The starting design, a 73-residue minibinder, lay with its strands along those of the target, a uroporphyrinogen decarboxylase (URO-D) domain-containing protein from a Candidatus Bathyarchaeota archaeon. All structures, and all gains, losses and neutral effects described here, were computed rather than measured.

Target sequence: MGMIDFLKKLYVDRAFVEKLMDIILDFHVKVARRVASEYSDELAFVFINDDICINDGFLVNPQIFRELFMPRMAKMVQPFKAKGMVMTFHTDGKVKDAIPMLKDLGFSAIHPVQPESNDIYELKGLYGDKICLMGNIHTPLLAYGSKTQIEQDVKTHIERLAPGGGYVLGSSTSIMDGIPPENFLTMIEACHKYGAYSRRME

Starting design: MKITDKQWKVIDELTKLLNEAGSDRFFAVANSKEKAQKLADPNAKPDKDAYKLVAVEFEFEGVKVVVLSTKND

In silico complex, binder last:
């Protein structure tokens, strides 16, 4: 069921939508329990992907989000929380307004903080003491940028985002066709070079 | 960047589990789990070399996998 069809059905027959959401929730809880039980000691993070509620802000009325989505999300993450696992929320959308709710649900981090929708430096200023930011080296920079451009952007990210902790540098996308392997290596090498950076020369 | 034999076992087993379940969850492994988790905690004071960690994301068997490693990994 697509998002538009979901919203239309929610307006017409909320009880049906809630039953469907509960079936989907039961599935996610079973997966979460098994992952937490078997892999909690092996994983640095678990990533929970949900683009429905946050892409370009909330897609649903905030009251409906609090009534339907938040209680179910809280149940879904419970197996991970019970094992003390670090939970990262993954979304392609704008996260500025959602971060307080994600923190209340127990998320430690946000990924990948897509540059198209987010100002990561603004988010660090607003939320740097509350949630970890993971990302957000831009895909076009990795695809088409020079070594110097990539190195400078990595340096700037570390310089501005690393102070105080709560930052993990990475790309805003997976390794894929169209990104030269040498540009990924440049990002990694620059992170190694500047990763102990301190503000000595300002 | 190096993925250990133990980590490959975890990646292989967990991607199979997630695919069999039809789940869109994904995960990260780290050569130093403690350092990675300190970076994810905005209230923890990271070690001096913690910012040399880089997150590299790839796809294995249709599942996203994130690896966190330092220069010496």
């Amino acid at each position: 069921m697509g998002m538009i069809d979901f919203l239309k059905k929610l307006y017409v027959d909320r009880a049906f939508v809630e039953k469907l959401m509960d079936i989907i929730l039961d599935f996610h809880v079973k997966v979460a329990r098994r992952v937490a039980s078997e892999y909690s000691d092996e994983l640095a993070f678990v990533f929970i992907n949900d683009d429905i509620c946050i892409n370009d802000g909330f897609l649903v009325n905030p009251q409906i989000f609090r009534e339907l989505f938040m209680p179910r999300m809280a149940k879904m993450v419970q197996p991970f929380k019970a094992k003390g696992m670090v939970m990262t929320f993954h979304t392609d959308g704008k996260v500025k307004d959602a971060i307080p709710m994600l923190k209340d649900l127990g998320f430690s981090a946000i990924h990948p903080v897509q540059p198209e929708s987010n100002d990561i430096y603004e988010l660090k200023g607003l939320y740097g003491d509350k949630i970890c930011l993971m990302g957000n080296i831009h895909t076009p920079l990795l695809a088409y940028g020079s070594k110097t451009q990539i190195e400078q952007d990595v340096k700037t990210h570390i310089e501005r985002l690393a102070p105080g902790g709560g930052y993990v540098l990475g790309s805003s996308t997976s390794i894929m066709d169209g990104i030269p392997p040498e540009n990924f290596l440049t990002m990694i090498e620059a992170c190694h070079k500047y990763g102990a950076y301190s503000r000595r020369m300002e | 960047m190096k993925i250990t034999d133990k980590q490959w076992k975890v990646i292989d087993e967990l991607t199979k589990l997630l695919n069999e379940a039809g789940s869109d969850r994904f995960f990260a492994v780290a050569n130093s789990k403690e350092k990675a988790q300190k970076l994810a905690d905005p209230n923890a004071k990271p070690d001096k070399d913690a910012y040399k960690l880089v997150a590299v994301e790839f796809e294995f068997e249709g599942v996203k996998v994130v690896v966190l490693s330092t220069k010496n990994d």

Binder Phe26 and Ala28 paired through their backbones with the target strand spanning Ala44 to Phe47, while binder Ala55 and Glu57 did the same with target Leu169 and Ile175. The binder's first helix rested against target Arg34, Val35, Tyr39 and Glu42, and its second against target Phe45, Val86 and Val168. Each mutant was made from, and compared with, the best design so far, called the template. Edited positions always belong to the binder, and their contact partners to the target.

The first mutant was A55G+E57Q. Ala55 had bonded to the backbone of target Leu169, and Glu57 to Ser174 and the Ile175 backbone. The mutant outperformed the starting design in silico and became the template. Those bonds persisted, Gln57 added a hydrogen bond to target His111, and binder Phe26 settled against the same histidine, although binder Glu13 lost its bond to target Tyr39. A neutral amide may suit this site better than a carboxylate, but the two edits were not separated.

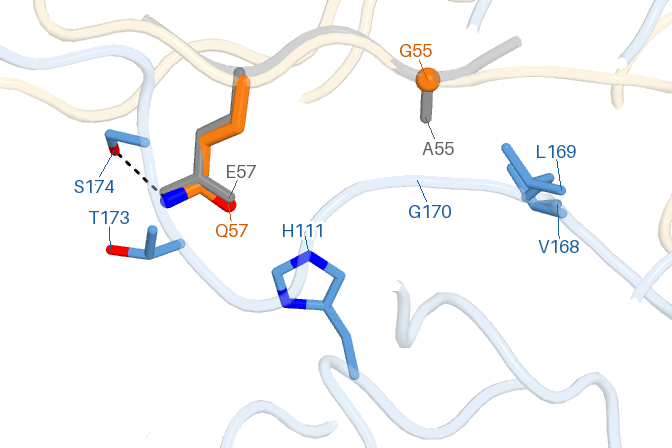
A55G+E57Q near target His111, Leu169 and Ser174, with old side chains in gray, new ones in orange and target residues in blue. Only one of the repeated predictions is pictured each time, with dashes for its possible hydrogen bonds; the text goes by what most predictions agree on, which may be fewer bonds.

F27S replaced an aromatic ring that had packed against target Leu43. It was predicted to diminish binding severely and was discarded. Ser27 bonded instead to target Asn49 and the Phe47 backbone, while binder Phe26 lost its own pairing with Phe47. This suggested that the strand had slipped out of register, with the phenylalanine normally serving as a hydrophobic anchor.

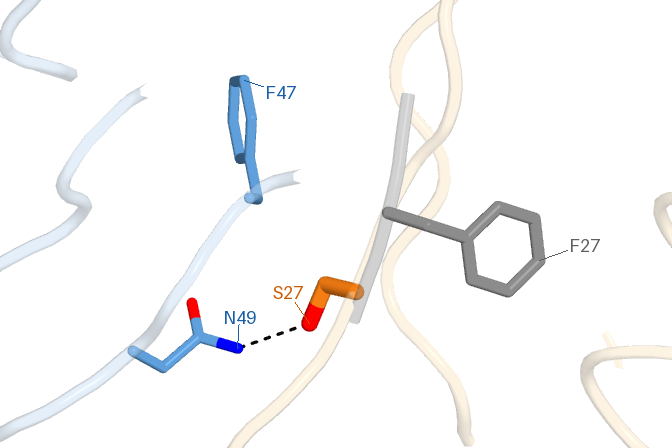
F27S with target Phe47 and Asn49, the old binder laid onto the new pose.

In R25L, the edited arginine had hydrogen-bonded to target His28 and leaned on Ile48. The change was predicted to boost binding, and the template was updated. Leu25 packed against target Ile48 and Phe80, and the adjacent binder Asp24 gained a backbone hydrogen bond to target Asn49. A nonpolar side chain probably fitted this hydrophobic patch better than a charged one, even at the cost of the His28 bond.

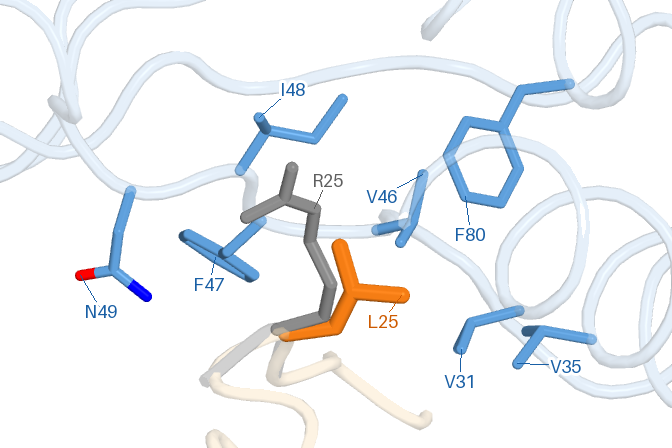
R25L among target Val31, Val35, Ile48 and Phe80.

V56A shortened a side chain that had rested on target Ile175 and Ile188. It was predicted to be tolerated, without advantage, so the template stood. Ala56 touched target Phe184 instead, and binder Ser69 formed a hydrogen bond to target His192, which may have offset the lost packing.

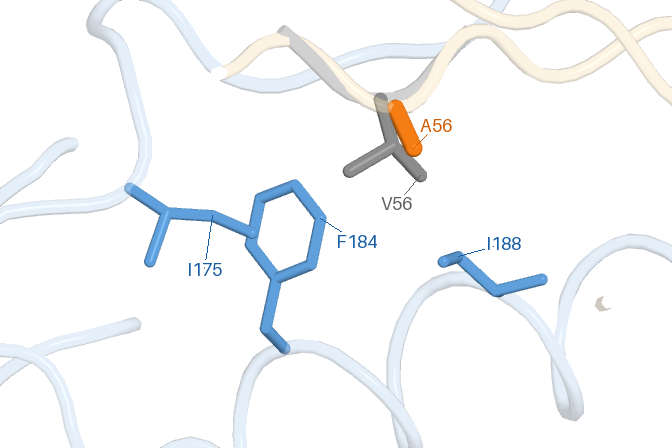
V56A beside target Ile175, Phe184 and Ile188.

Val54, lodged against target Leu169, Ile188 and Cys191, was lengthened in V54M. The mutant matched the template in silico and was not kept. Methionine met the same partners, so its extra reach apparently found nothing more to grip.

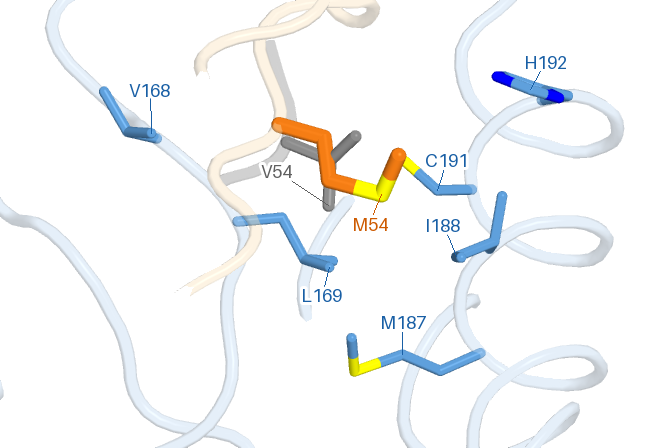
V54M with target Leu169, Ile188 and Cys191.

L68A trimmed a leucine that had packed on target Phe45. Predicted binding was essentially unchanged, and the leucine stayed. Ala68 only grazed the ring, while binder Pro46 and Lys48 gained contacts with target Gly165 and Ser198, respectively. The leucine's contact therefore seemed dispensable, or easily compensated.

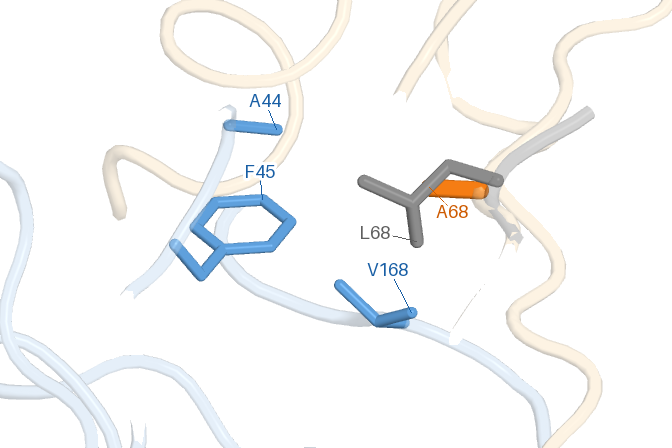
L68A near target Phe45 and Val168.

L53E placed a charge where leucine had contacted target Val168 and paired with the Leu169 backbone. The edit was neutral in silico and was set aside. Glu53 made no lasting contact, but binder Leu39 packed on Val168 and bonded to the backbone of target Tyr167, plausibly filling the vacancy.

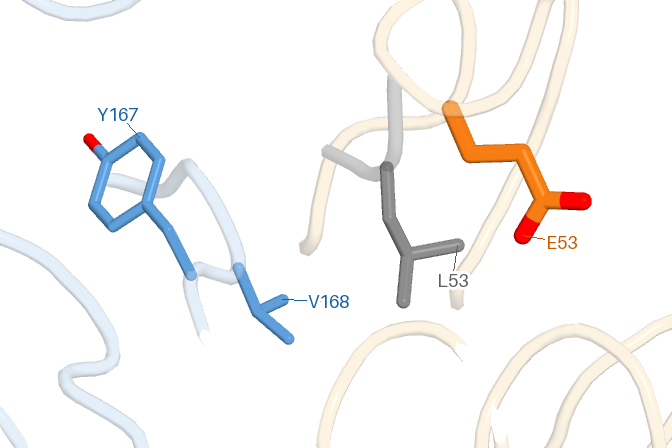
L53E beside target Tyr167 and Val168.

K52V exchanged a loop lysine that had lain across target Ile158, Ala162 and Gly195. It was predicted to be advantageous and gave the new template. Val52 nestled among target Tyr167, Cys191, Gly195 and Tyr197 and formed a backbone hydrogen bond with Gly195. Binder Pro46 also reached target Gly165 and Tyr197, and binder Ala40 reached target Cys132. The compact, nonpolar side chain likely let the loop sit closer to this tyrosine-lined surface.

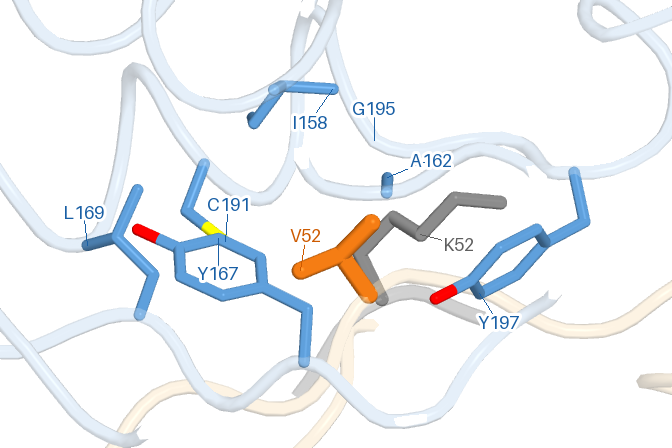
K52V with target Ile158, Ala162, Tyr167, Cys191, Gly195 and Tyr197.

K33E+K45R altered two lysines. Lys33 had bonded to the backbone of target Ser40 and touched Asp41, Leu43 and Ala44, whereas Lys45 had no regular partner. The pair was predicted to be tolerated but was not adopted. Glu33 lost the hydrogen bond and lay against target Glu42, Leu43 and Ala44, and Arg45 remained unengaged. The contacts did not explain why a charge reversal beside acidic residues cost so little.

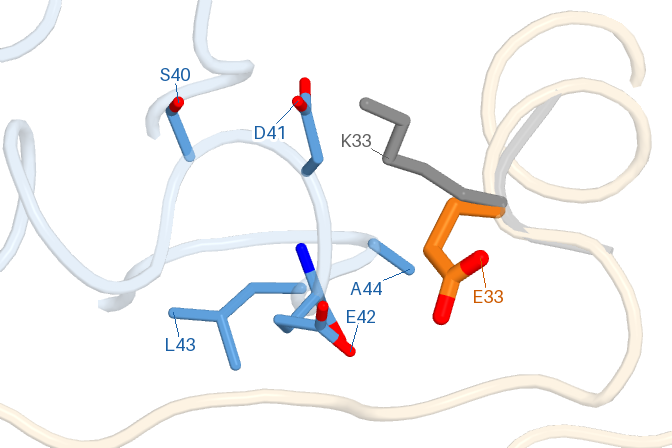
K33E along the target stretch from Ser40 to Ala44.

E13R reversed the charge of a residue that by then only brushed target Tyr39. The computed effect was negligible, leaving the template in place. Arg13 was just as loosely engaged, consistent with a peripheral position.

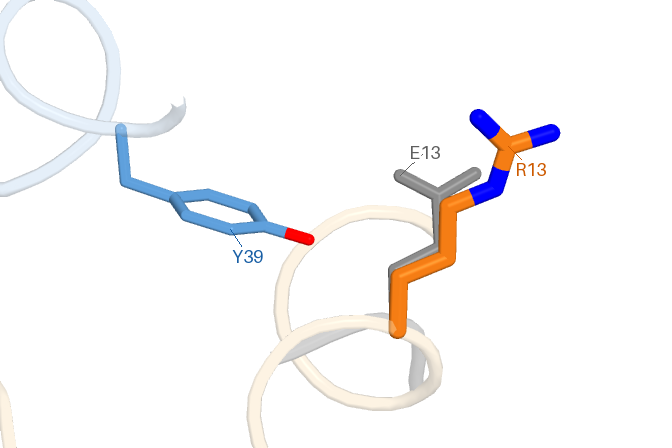
E13R next to target Tyr39.

D24E extended an aspartate that had packed on target Asn49, bonded to it through the backbone, and sat near the like-charged Asp51. This mutant ran level with the template in silico and was dropped. Glu24 scarcely reached target Phe47 and Asn49, while binder Glu13 regained its bond to target Tyr39 and binder Leu25 touched target Met76. Small gains and losses may have cancelled.

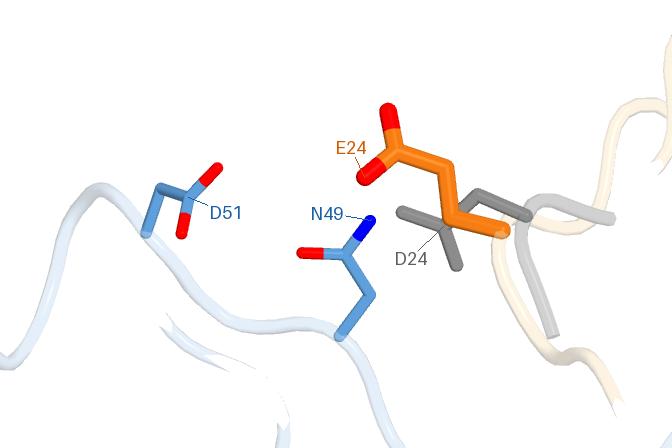
D24E near target Asn49 and Asp51.

K6H+V54I changed both the lysine salt-bridged to target Glu42 and the valine facing Leu169, Ile188 and Cys191. Together the edits were predicted to leave binding much as it was, and neither was retained. His6 hydrogen-bonded to Glu42, perhaps standing in for the salt bridge, and Ile54 added target Met187 to the valine's partners without evident benefit.

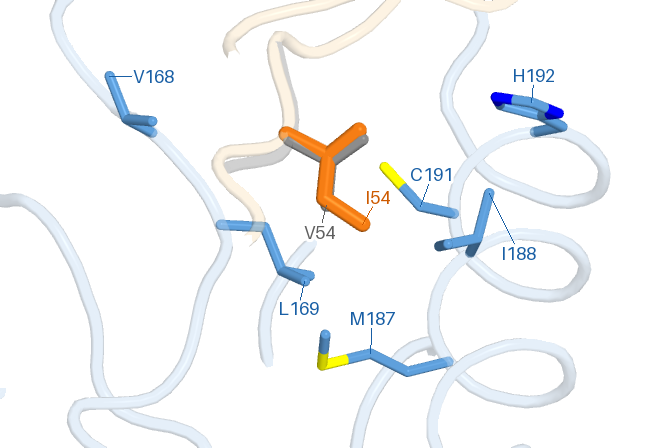
V54I among target Leu169, Met187, Ile188 and Cys191.

K6E+A28E introduced two acids. Lys6 had paired with target Glu42, and Ala28 had bonded to the Ala44 and Phe45 backbones while packing on Phe45 and Phe47. The combination was predicted to be damaging and was rejected. Glu6 disengaged, and Glu28 lost the Phe47 contact and the backbone-to-backbone pairing, although it still hydrogen-bonded to the target main chain. A larger, charged residue may have disturbed the strand, but this mutant alone could not apportion the loss.

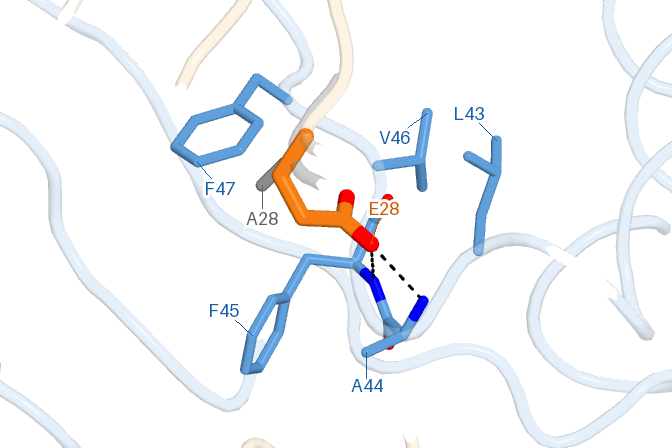
A28E against the target segment from Leu43 to Phe47.

In Q37I+V54L, the original glutamine had bonded to the backbone of target Ala44 and touched Phe45 and Val86, and the valine had occupied the Leu169, Ile188 and Cys191 site. The mutant neither outperformed nor underperformed the template in silico and was not pursued. Ile37 kept only Val86, binder Lys33 gained a bond to the target Leu43 backbone, and Leu54 preserved the valine's contacts. Position 54 again appeared to accept varied nonpolar shapes.

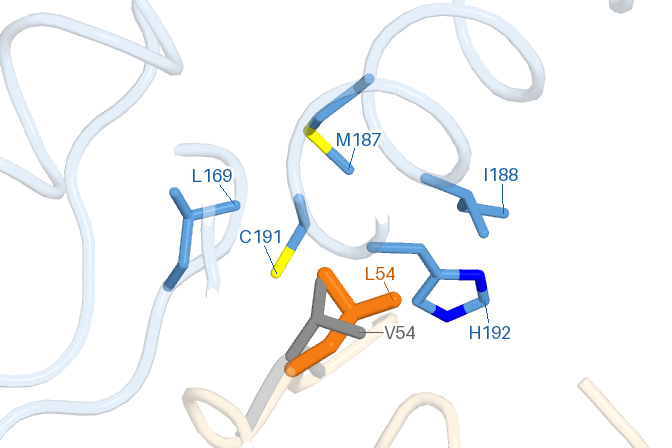
V54L with target Leu169, Ile188 and Cys191.

L17V+P42V edited a leucine resting on target Arg34 and a proline set against Asp129, Lys130, Ile131 and Gly166. These edits were predicted to be tolerated, with no gain to carry forward. Val17 still touched Arg34, and Val42 traded Gly166 for Cys132, which binder Ala40 released. Valine seemingly covered both surfaces about as well.

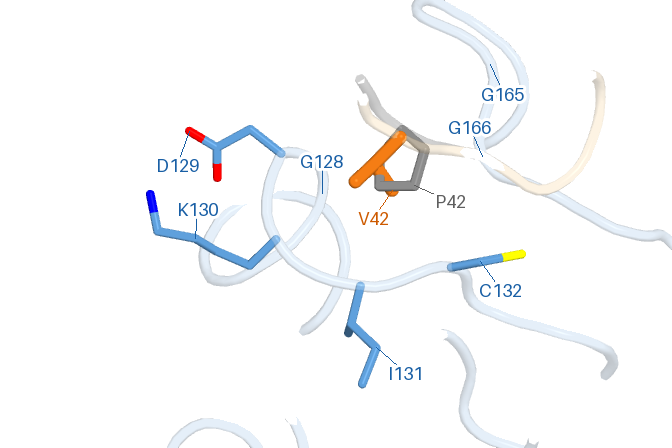
P42V beside target Asp129, Lys130, Ile131, Cys132 and Gly166.

K6E+E13K reversed the charges of the lysine paired with target Glu42 and the glutamate skimming Tyr39. No appreciable change in binding was predicted, and the template was kept. Glu6 again lost the salt bridge, and Lys13 remained marginal. The bridge thus appeared expendable, pointing to A28E as the likelier cause of the earlier loss, although that edit was never tested alone.

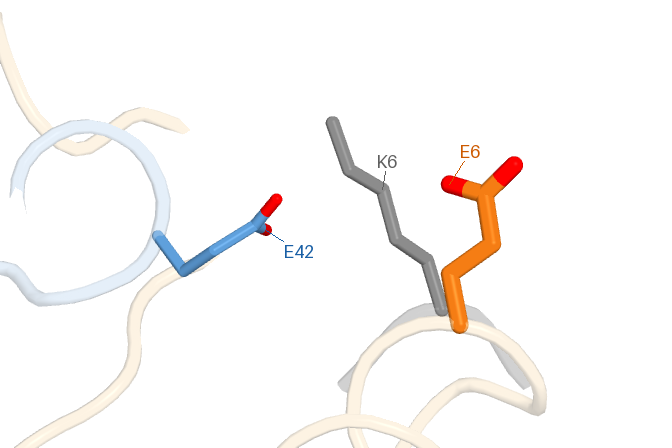
K6E opposite target Glu42.

K64W enlarged a residue that had made only glancing contact with target His90 and Ser174. It performed on a par with the template in silico and was not taken up. Trp64 packed on His90, but that added contact apparently counted for little.

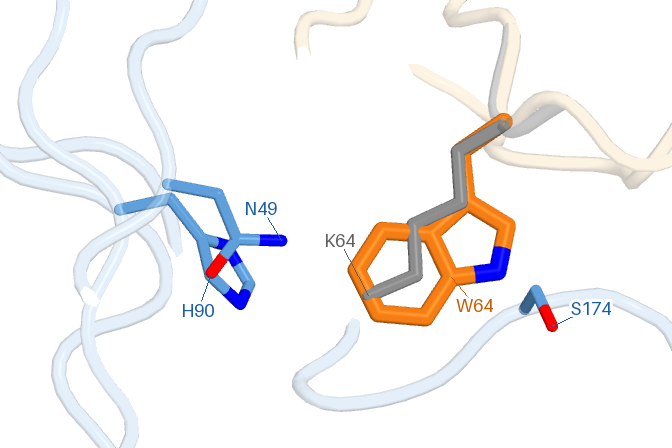
K64W near target Asn49, His90 and Ser174.

The best design overall carried R25L+K52V+A55G+E57Q. It far outperformed the starting design in silico, and its interface was modelled with confidence.

Final design: MKITDKQWKVIDELTKLLNEAGSDLFFAVANSKEKAQKLADPNAKPDKDAYVLVGVQFEFEGVKVVVLSTKND

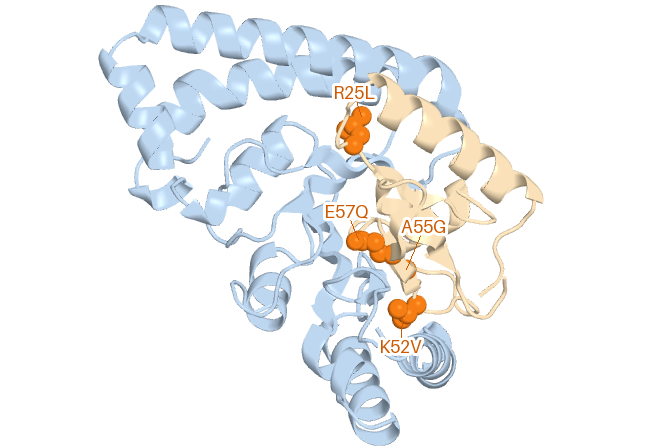
The whole final complex, with the target in pale blue, the binder in pale orange and side chains that differ from the start as orange spheres.

Overall, the predictions favored a binder that paired its backbone with target Ala44 to Phe47 and with Leu169 and Ile175, supported by nonpolar side chains. The clearest preferences in the binder were leucine at 25 against target Ile48 and Phe80, phenylalanine at 27 on target Leu43, and valine at 52 between target Tyr167 and Tyr197. Gly55 and Gln57 were favored as a pair, with the amide bonding to target Ser174, though its His111 bond was absent from the final model. Binder position 54 accepted every medium-sized hydrophobic residue tried, positions 56 and 68 tolerated alanine, and charge at 6 and 13 mattered little. The predictions argued against long, charged side chains at 25 and 52, a small polar one at 27 and, less certainly, a bulky acid in place of Ala28.